Minibinder mutants against N-formylglutamate amidohydrolase

The target was N-formylglutamate amidohydrolase from the Bacteroidota/Chlorobiota group.

Target sequence: MTAPAAILTCEHGGHKIPDDLKSLFEGHGERLKSHRGWDPGALELTLSLSEKLGYPVFYSEISRLVVELNRSEHNRTLFSDITGSLPLAKRKQILDEYYYPFRKKVFSHISRIIQQGGFIIHFSVHTFSPVIDGKIRNADAGLLYDPARKSERDVAARIAEALKQYSPHIRTRMNYPYTGKADGHATALRKSFGPGEYAGLELEINQQLVTGGGTGASELHESLGQAIEYALAKPLF

Starting binder sequence: SKIELIEDYSNDGDEPITYVVFTDAKGKSVALSPRDDNLEELLEDLSKEELEAIRDYIKDNENEQVQQVLEAVIKVLRRK

The two are predicted to dock like this:
Amino acid sequence: MTAPAAILTCEHGGHKIPDDLKSLFEGHGERLKSHRGWDPGALELTLSLSEKLGYPVFYSEISRLVVELNRSEHNRTLFSDITGSLPLAKRKQILDEYYYPFRKKVFSHISRIIQQGGFIIHFSVHTFSPVIDGKIRNADAGLLYDPARKSERDVAARIAEALKQYSPHIRTRMNYPYTGKADGHATALRKSFGPGEYAGLELEINQQLVTGGGTGASELHESLGQAIEYALAKPLF
Amino acid sequence: SKIELIEDYSNDGDEPITYVVFTDAKGKSVALSPRDDNLEELLEDLSKEELEAIRDYIKDNENEQVQQVLEAVIKVLRRK
Repeated sequence: MTAPAAILTCEHGGHKIPDDLKSLFEGHGERLKSHRGWDPGALELTLSLSEKLGYPVFYSEISRLVVELNRSEHNRTLFSDITGSLPLAKRKQILDEYYYPFRKKVFSHISRIIQQGGFIIHFSVHTFSPVIDGKIRNADAGLLYDPARKSERDVAARIAEALKQYSPHIRTRMNYPYTGKADGHATALRKSFGPGEYAGLELEINQQLVTGGGTGASELHESLGQAIEYALAKPLF
Repeated sequence: SKIELIEDYSNDGDEPITYVVFTDAKGKSVALSPRDDNLEELLEDLSKEELEAIRDYIKDNENEQVQQVLEAVIKVLRRK
């Protein structure tokens, strides 16, 4: 039994604005740099995991305020209030340049593995704000998965078990801050690929752990990498 | 078809999330929880017969989250 194939994605890895949209975002610099514009720390974690584990990575540094790569194209929040006011032709151009190429590249990679008879695990890496709407988010890591898929439950449980043993001070919650079956990239891929072909997990890390300098971020990167390695060393089927 | 209960526990001792997981005869599954904002929408997509099977399976379960799923199932059944 060989380890399954795996990939990493980071949908909100930066806060860049395409040149032809920069004037539209004038006056929004603080919003772009905040957690409203991207997932601070997520890309660094994604690349660290890729280096440790040897998994391919697909990421974007285009701000989520341009277009939400982790939402279906029919979601009302696909475009922010800034880009949502653009004419339909311009919004379609944004989809053609940033949304579809990202989604298609990931889909094509997964399809190739499955056509070769493989099973693939997808880790979508995100970070969440420690405070939102005045509420403190009292967890360090969220492991988001679809409870209807046993392979996803098993991987999430193994990661949580390993984190409890390796770094018990890291507070880990299942399906937090939201469920892994909510609208998103993994949810779209589950519609195309069955439970014997694809398992998608979102890793949601508290930004407090990964955006400050020092040993806290390095410890999180190391612990999570070790936990993923542990989880995937055991057969899933 | 198959119905099962799944409990997910956090490392920090937070209250577990309980899911009612329904799998149809073709192997397609849905997970149901009172914490889902779209719970009734998910239930509307199920047939009357499927909802009745879920109701009958969970009707005597004393878990509070399962009972909240049951209440939603009964509500949707009344509309069918």

Every structure and binding effect described here was a computational prediction, not a measurement.

In the I6V and S10N mutant, interaction with the target was predicted to be favoured. The starting binder had no reliable placement on the target, so there were no old contacts to compare. Now binder Val6, in the first strand, rested against target Arg153. Binder Asn10, in the following loop, lay against target Arg173 and hydrogen-bonded to the backbone of Met174, which may have helped anchor the loop. This mutant became the working design.

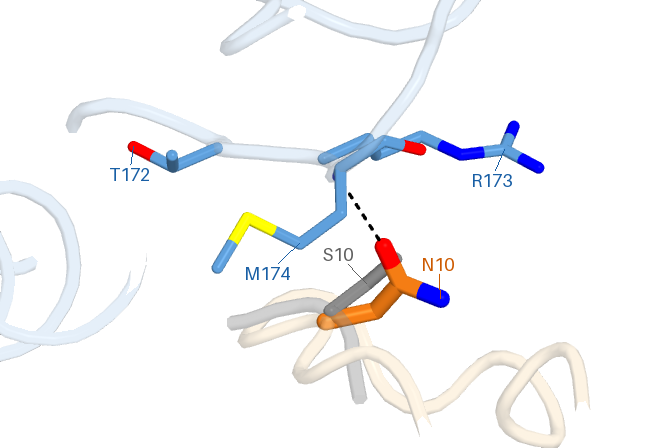
S10N beside target Thr172, Arg173 and Met174, with the old side chain gray, the new one orange and target residues blue. In every panel, a dashed line is a polar contact in that particular model; the description keeps to bonds found in a majority of the models.

The E4A and L42R mutant was built from the working design and was predicted to be much the weaker binder. It could not be placed with confidence and was dropped. Binder Glu4 had formed a salt bridge with target Arg153, which alanine cannot do. Binder Leu42, in the first helix, had only grazed target Lys181, and arginine there may have brought like charges together.

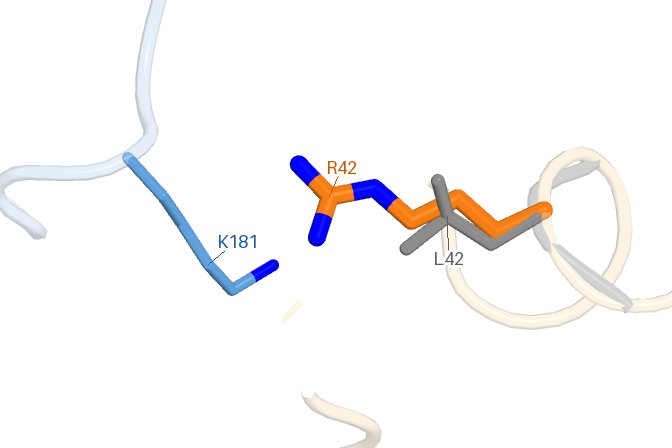
L42R near target Lys181, laid onto the earlier design's pose.

When Y9I and Y19W were introduced, predicted binding was greatly improved. In the binder's loop, Tyr9 had touched target Ala160 and Met174, whereas Ile9 met Ala157 and Met174 and formed a backbone-to-backbone hydrogen bond with the latter. In the binder's second strand, Trp19 gave up tyrosine's hydrogen bond to target Asn175 but extended its contact from Pro147 to Thr179 and Lys181. Binder Val21 also reached target Pro147. A compact nonpolar side chain and a broader ring plausibly fitted these patches better, and both were kept.

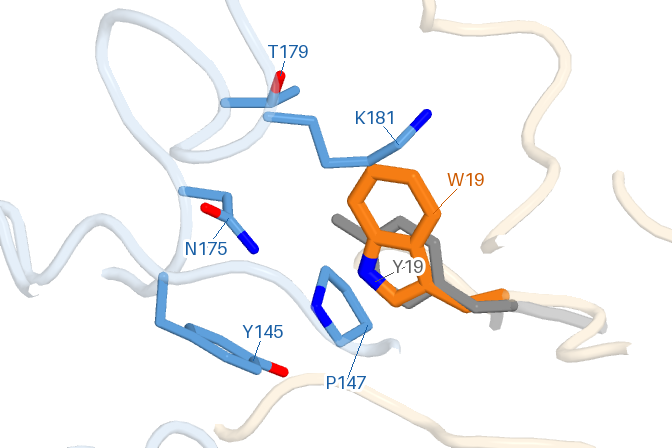
Y19W among target Tyr145, Pro147, Asn175, Thr179 and Lys181.

For E4R with V21L, the prediction was looser binding than the working design's. Binder Arg4 put a positive charge near target Arg153 in place of the salt bridge, a likely source of repulsion. At binder position 21, the longer leucine touched target Ala148 instead of Pro147. Neither was retained.

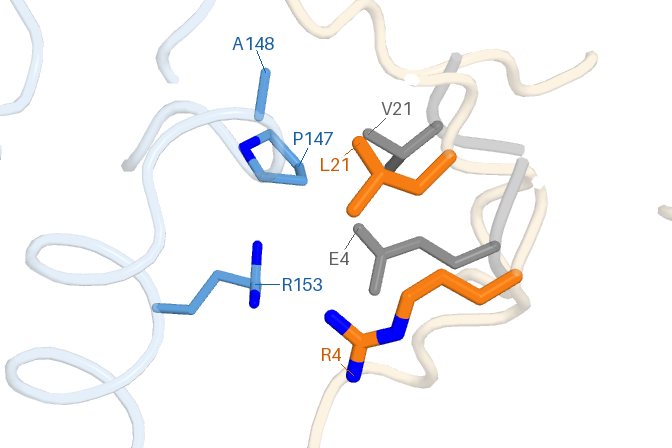
V21L and E4R with target Pro147, Ala148 and Arg153.

Following D8S and W19L, the target was expected to be bound far worse. The model found no dependable pose, and the pair was discarded. Binder Asp8, a loop residue, had hydrogen-bonded to target Tyr145 and Asn175 while lying against Tyr145 and Met174. Serine may have been too short for that role, and leucine offered less surface than the ring of binder Trp19.

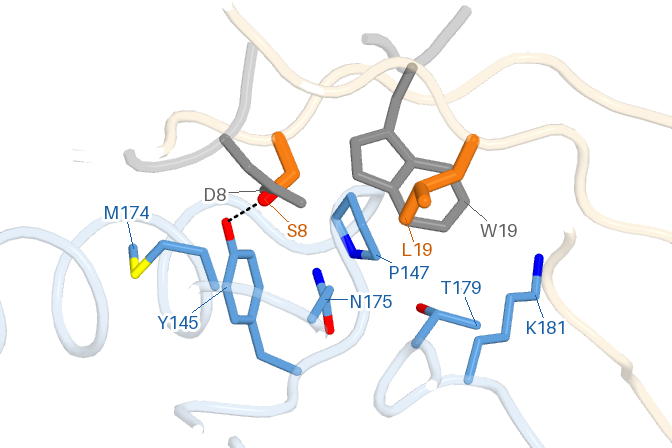
D8S and W19L near target Tyr145, Pro147, Met174, Asn175, Thr179 and Lys181.

With N11Y and W19S, the modelled interaction was strongly disfavoured. The binder's position became uncertain, and the working design stood. Binder Asn11 had sat against target Thr172, their backbones hydrogen-bonded, and a bulky tyrosine might have disturbed that pairing. Serine at binder position 19 also removed the ring that had spanned target Pro147, Thr179 and Lys181.

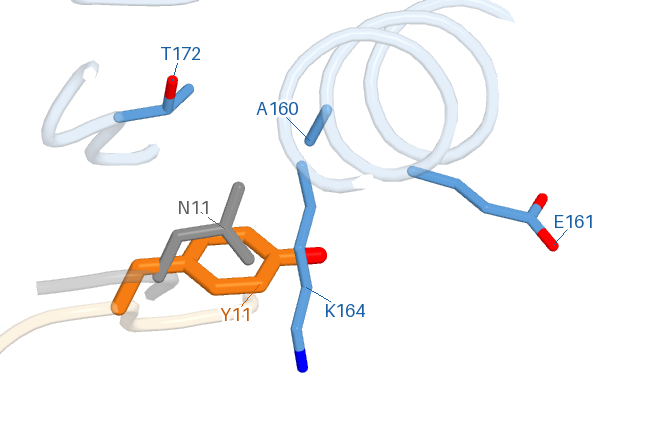
N11Y near target Ala160, Glu161, Lys164 and Thr172.

The V6E and W19M mutant was computed to be a much weaker binder. It had no trustworthy pose and was set aside. Glutamate replaced binder Val6 next to target Arg153, which looked complementary in charge, but any benefit failed to rescue the pair. The flexible methionine was probably a poor substitute for the flat, rigid face of binder Trp19.

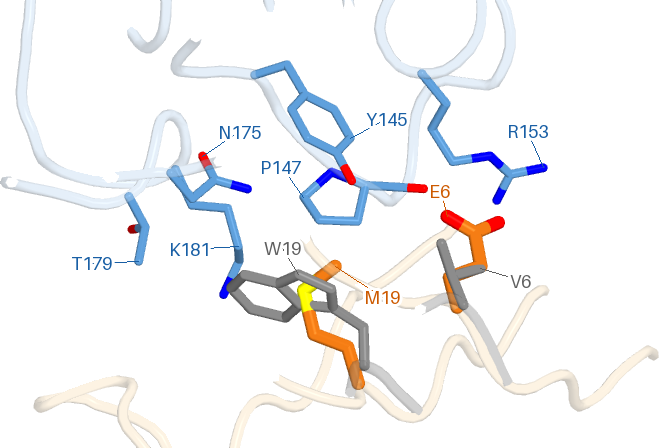
W19M and V6E laid onto the earlier design's pose, near target Pro147, Arg153, Thr179 and Lys181.

When E4S and D8N were introduced, predicted binding was greatly weakened. No clear pose emerged, and neither mutation was kept. The binder lost two negative charges: Glu4, which had paired with target Arg153, and Asp8, which had bonded to target Tyr145 and Asn175. Asparagine has nearly aspartate's shape, but replaces one hydrogen-bond-accepting oxygen with a donor group.

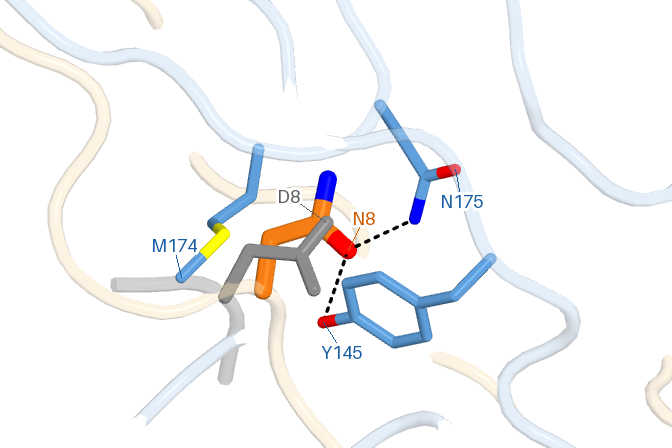
D8N beside target Tyr145, Met174 and Asn175.

For D8M with A31W, the prediction was far looser binding. This mutant also lacked a reliable placement and was dropped. Methionine could not reproduce the hydrogen bonds of binder Asp8. Binder Ala31, in the third strand, had nestled against target Pro147, Ala148 and Lys181, with a backbone hydrogen bond to the lysine. So close an approach probably left little room for tryptophan.

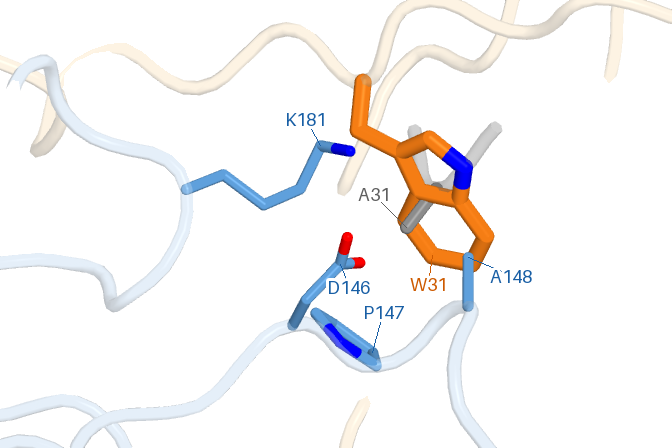
A31W beside target Asp146, Pro147, Ala148 and Lys181.

Following I9N and W19Y, the target was predicted to be bound much worse. Binder Asn9 only brushed target Met174, losing isoleucine's backbone hydrogen bond and its contact with Ala157, which suggested that a polar group suited this nonpolar patch poorly. Binder Tyr19 regained its bond to target Asn175 and still touched Pro147, but no longer covered Thr179 and Lys181. Binder Val21 picked up target Ala148. The working design was unchanged.

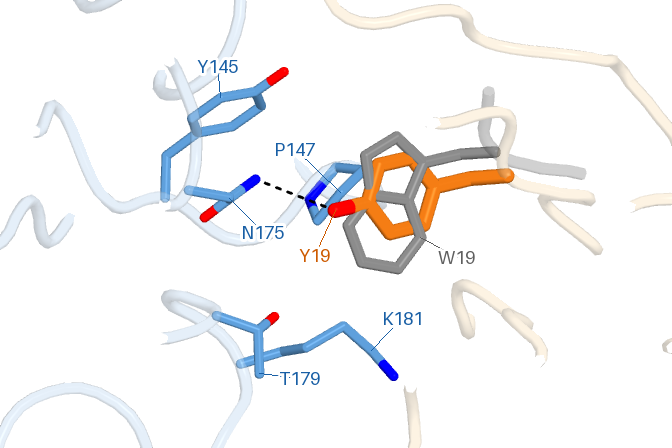
W19Y among target Tyr145, Pro147, Asn175, Thr179 and Lys181.

In the D36E and A53V mutant, the predicted interaction was favoured. Binder Asp36, in a loop, already formed a salt bridge with target Lys181. Glutamate kept it and, probably through its extra methylene, also lay against the lysine. Binder position 53, in the second helix, had no lasting target contact as either residue, so its share was unclear. Both mutations joined the working design.

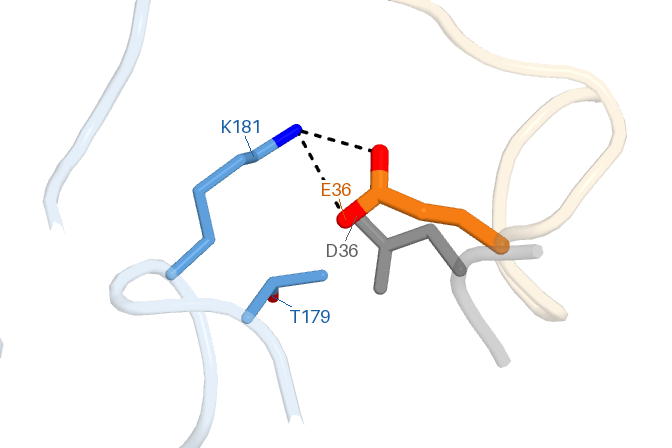
D36E with target Thr179 and Lys181.

The I17V and W19M mutant, built on this new working design, was predicted to be much the weaker binder. It lost its defined pose and was discarded. Binder Ile17, in the loop, had only skimmed target Asn175 and Thr179, so losing Trp19 seemed the likelier cause. Leucine, serine and methionine at binder position 19 had now all accompanied an uncertain pose, though always with a second mutation.

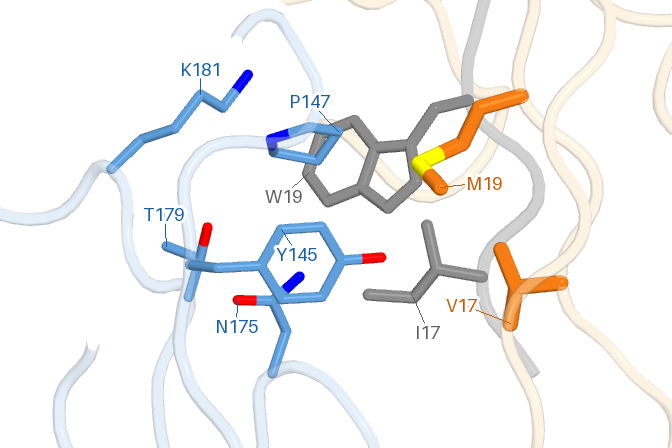
W19M and I17V near target Tyr145, Pro147, Asn175, Thr179 and Lys181.

When D8N and N10Y were introduced, computed binding was greatly weakened. This time binder Asn8 could be placed: it kept the hydrogen bond to target Tyr145 and the contact with Met174, but lost the bond to Asn175 and the packing against Tyr145. Binder Tyr10 lay against target Arg173 just as asparagine had, and binder Val21 gained target Ala148. The thinner network at position 8 was a plausible cause, and the mutant was dropped.

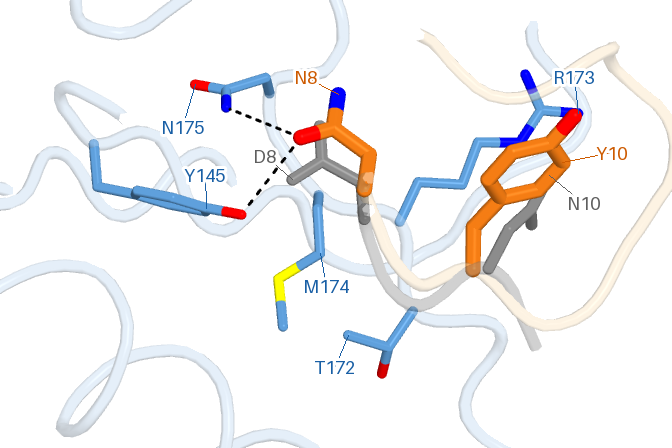
D8N and N10Y with target Tyr145, Thr172, Arg173, Met174 and Asn175.

For I9E with E36D, the prediction was looser binding. Like asparagine before it, binder Glu9 made only marginal contact with target Met174, and lost both the backbone bond and the contact with Ala157. Binder Asp36 held the salt bridge to target Lys181 without glutamate's additional packing. Either loss could have mattered, and neither mutation was kept.

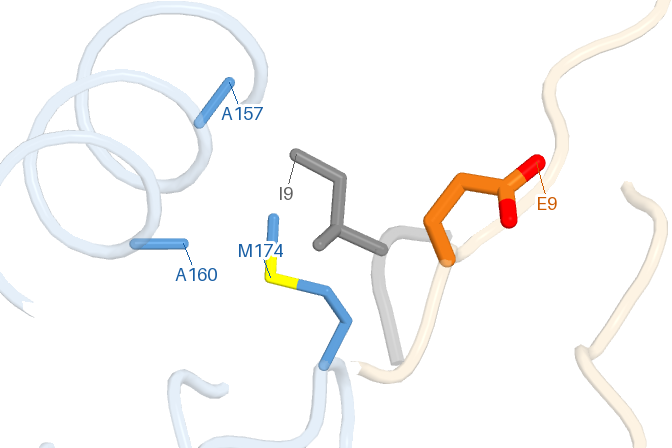
I9E beside target Ala157, Ala160 and Met174.

Following D8S and I9W, the target was expected to be bound far worse. The binder could no longer be positioned with confidence, and the pair was set aside. Serine again replaced binder Asp8 and its bonds to target Tyr145 and Asn175. Tryptophan may have been too large for the space that binder Ile9 had filled by target Ala157 and Met174.

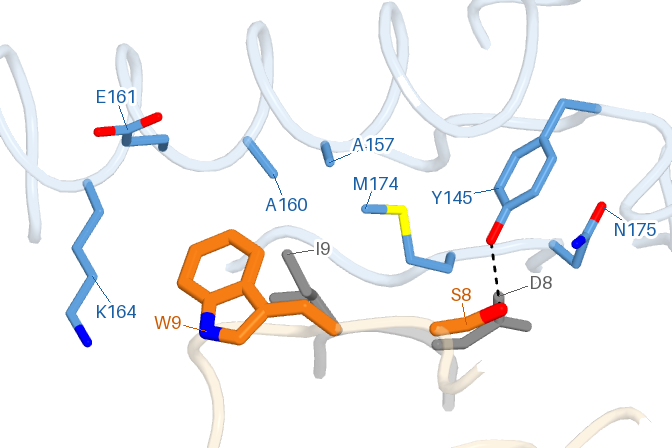
I9W and D8S near target Tyr145, Ala157, Ala160, Met174 and Asn175.

With D12Q and E36A, the modelled interaction was disfavoured. In the binder's loop, Gln12 kept aspartate's contact with target Arg171, added Arg173 and bonded to the Asn138 backbone. Binder Asn11 and Asp14 gained hydrogen bonds to the target's Ile170 backbone and Asn138, respectively. However, binder Ala36 lost hold of target Lys181, and the backbone bond from binder Ala31 to that lysine went too. The losses at Lys181 apparently outweighed the gains, and the working design stood.

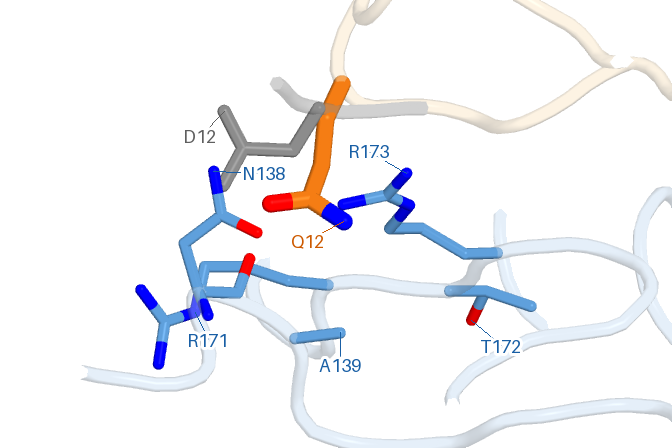
D12Q with target Asn138, Arg171, Thr172 and Arg173.

The D14E and D45K mutant was predicted to be much the stronger binder. In the binder's loop, Glu14 still lay against target Arg173 but lacked aspartate's salt bridge, and position 45, in the first helix, had no persistent target contact before or after. These contacts did not explain the gain. The loop may have settled more closely, since binder Asn10 bonded to the target's Met174 backbone, while binder Asn11 bonded to the Ile170 backbone and touched Arg171. Both mutations were carried forward.

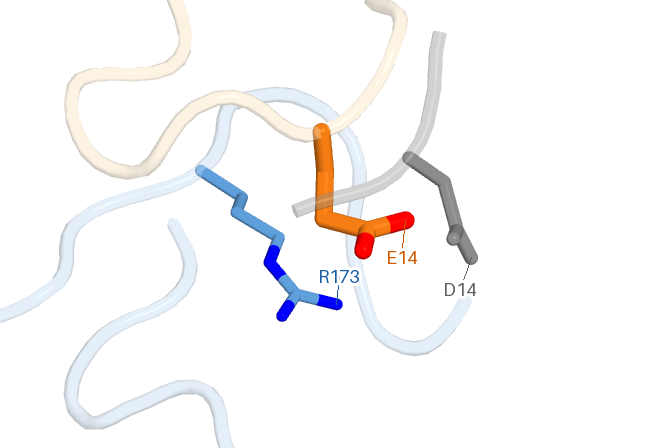
D14E beside target Arg173.

When D12Y and E36D were introduced, predicted binding was greatly weakened. Binder Asp12 had by now formed a salt bridge with target Arg173 and touched Arg171, whereas tyrosine kept only Arg171. Binder Glu14 took over the bridge, but Ile9 and Asn10 lost their hydrogen bonds to target Met174, and Asn10 left Arg173, suggesting a displaced loop. Binder Asp36 still held target Lys181 but lost glutamate's hydrogen bond and packing with Thr179. Neither mutation was kept.

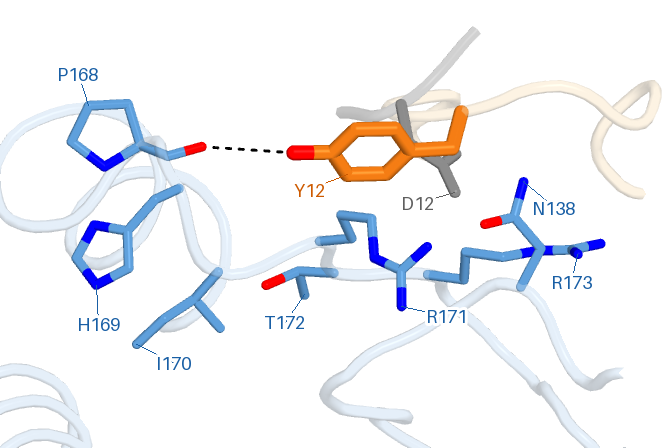
D12Y near target Ile170, Arg171, Thr172 and Arg173.

The best design overall carried I6V, Y9I, S10N, D14E, Y19W, D36E, D45K and A53V. It had a confidently modelled interface and was predicted to bind far better than the starting binder.

Final binder sequence: SKIELVEDINNDGEEPITWVVFTDAKGKSVALSPREDNLEELLEKLSKEELEVIRDYIKDNENEQVQQVLEAVIKVLRRK

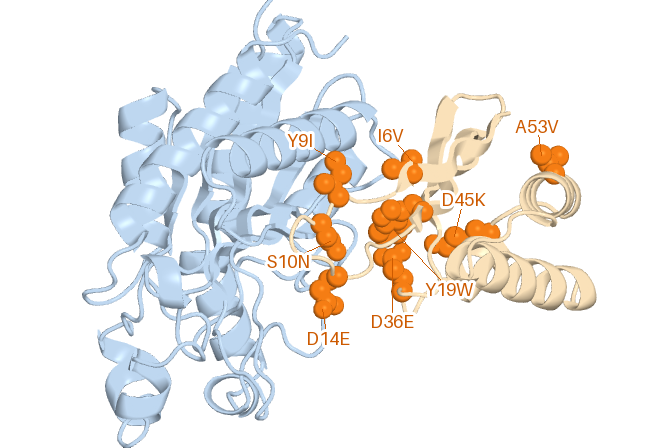
The final complex, with the target pale blue, the binder pale orange and side chains that differ from the start as orange spheres.

Because mutations came in pairs, the preferences at single positions were inferences. The predictions favoured a binder loop running along the target's Thr172 to Met174 strand. It used Asp8 to bond with target Tyr145 and Asn175, a compact nonpolar Ile9 against target Ala157, Ala160 and Met174, and Asn10 and Asn11 to bond with the target backbone, with Glu14 resting on target Arg173. Around target Pro147, they favoured a broad aromatic Trp19, flanked by a modest Val21 and a small Ala31.

The predictions also favoured acidic binder residues facing the target's positive charges: Glu4, beside Val6, for Arg153, Asp12 for Arg173, and Glu36, long enough to reach Thr179 as well, for Lys181. They went against mutants that removed these acids or Asp8, shortened Glu36, shrank Trp19, made position 9 polar, or put large rings at binder positions 9 to 12 or 31.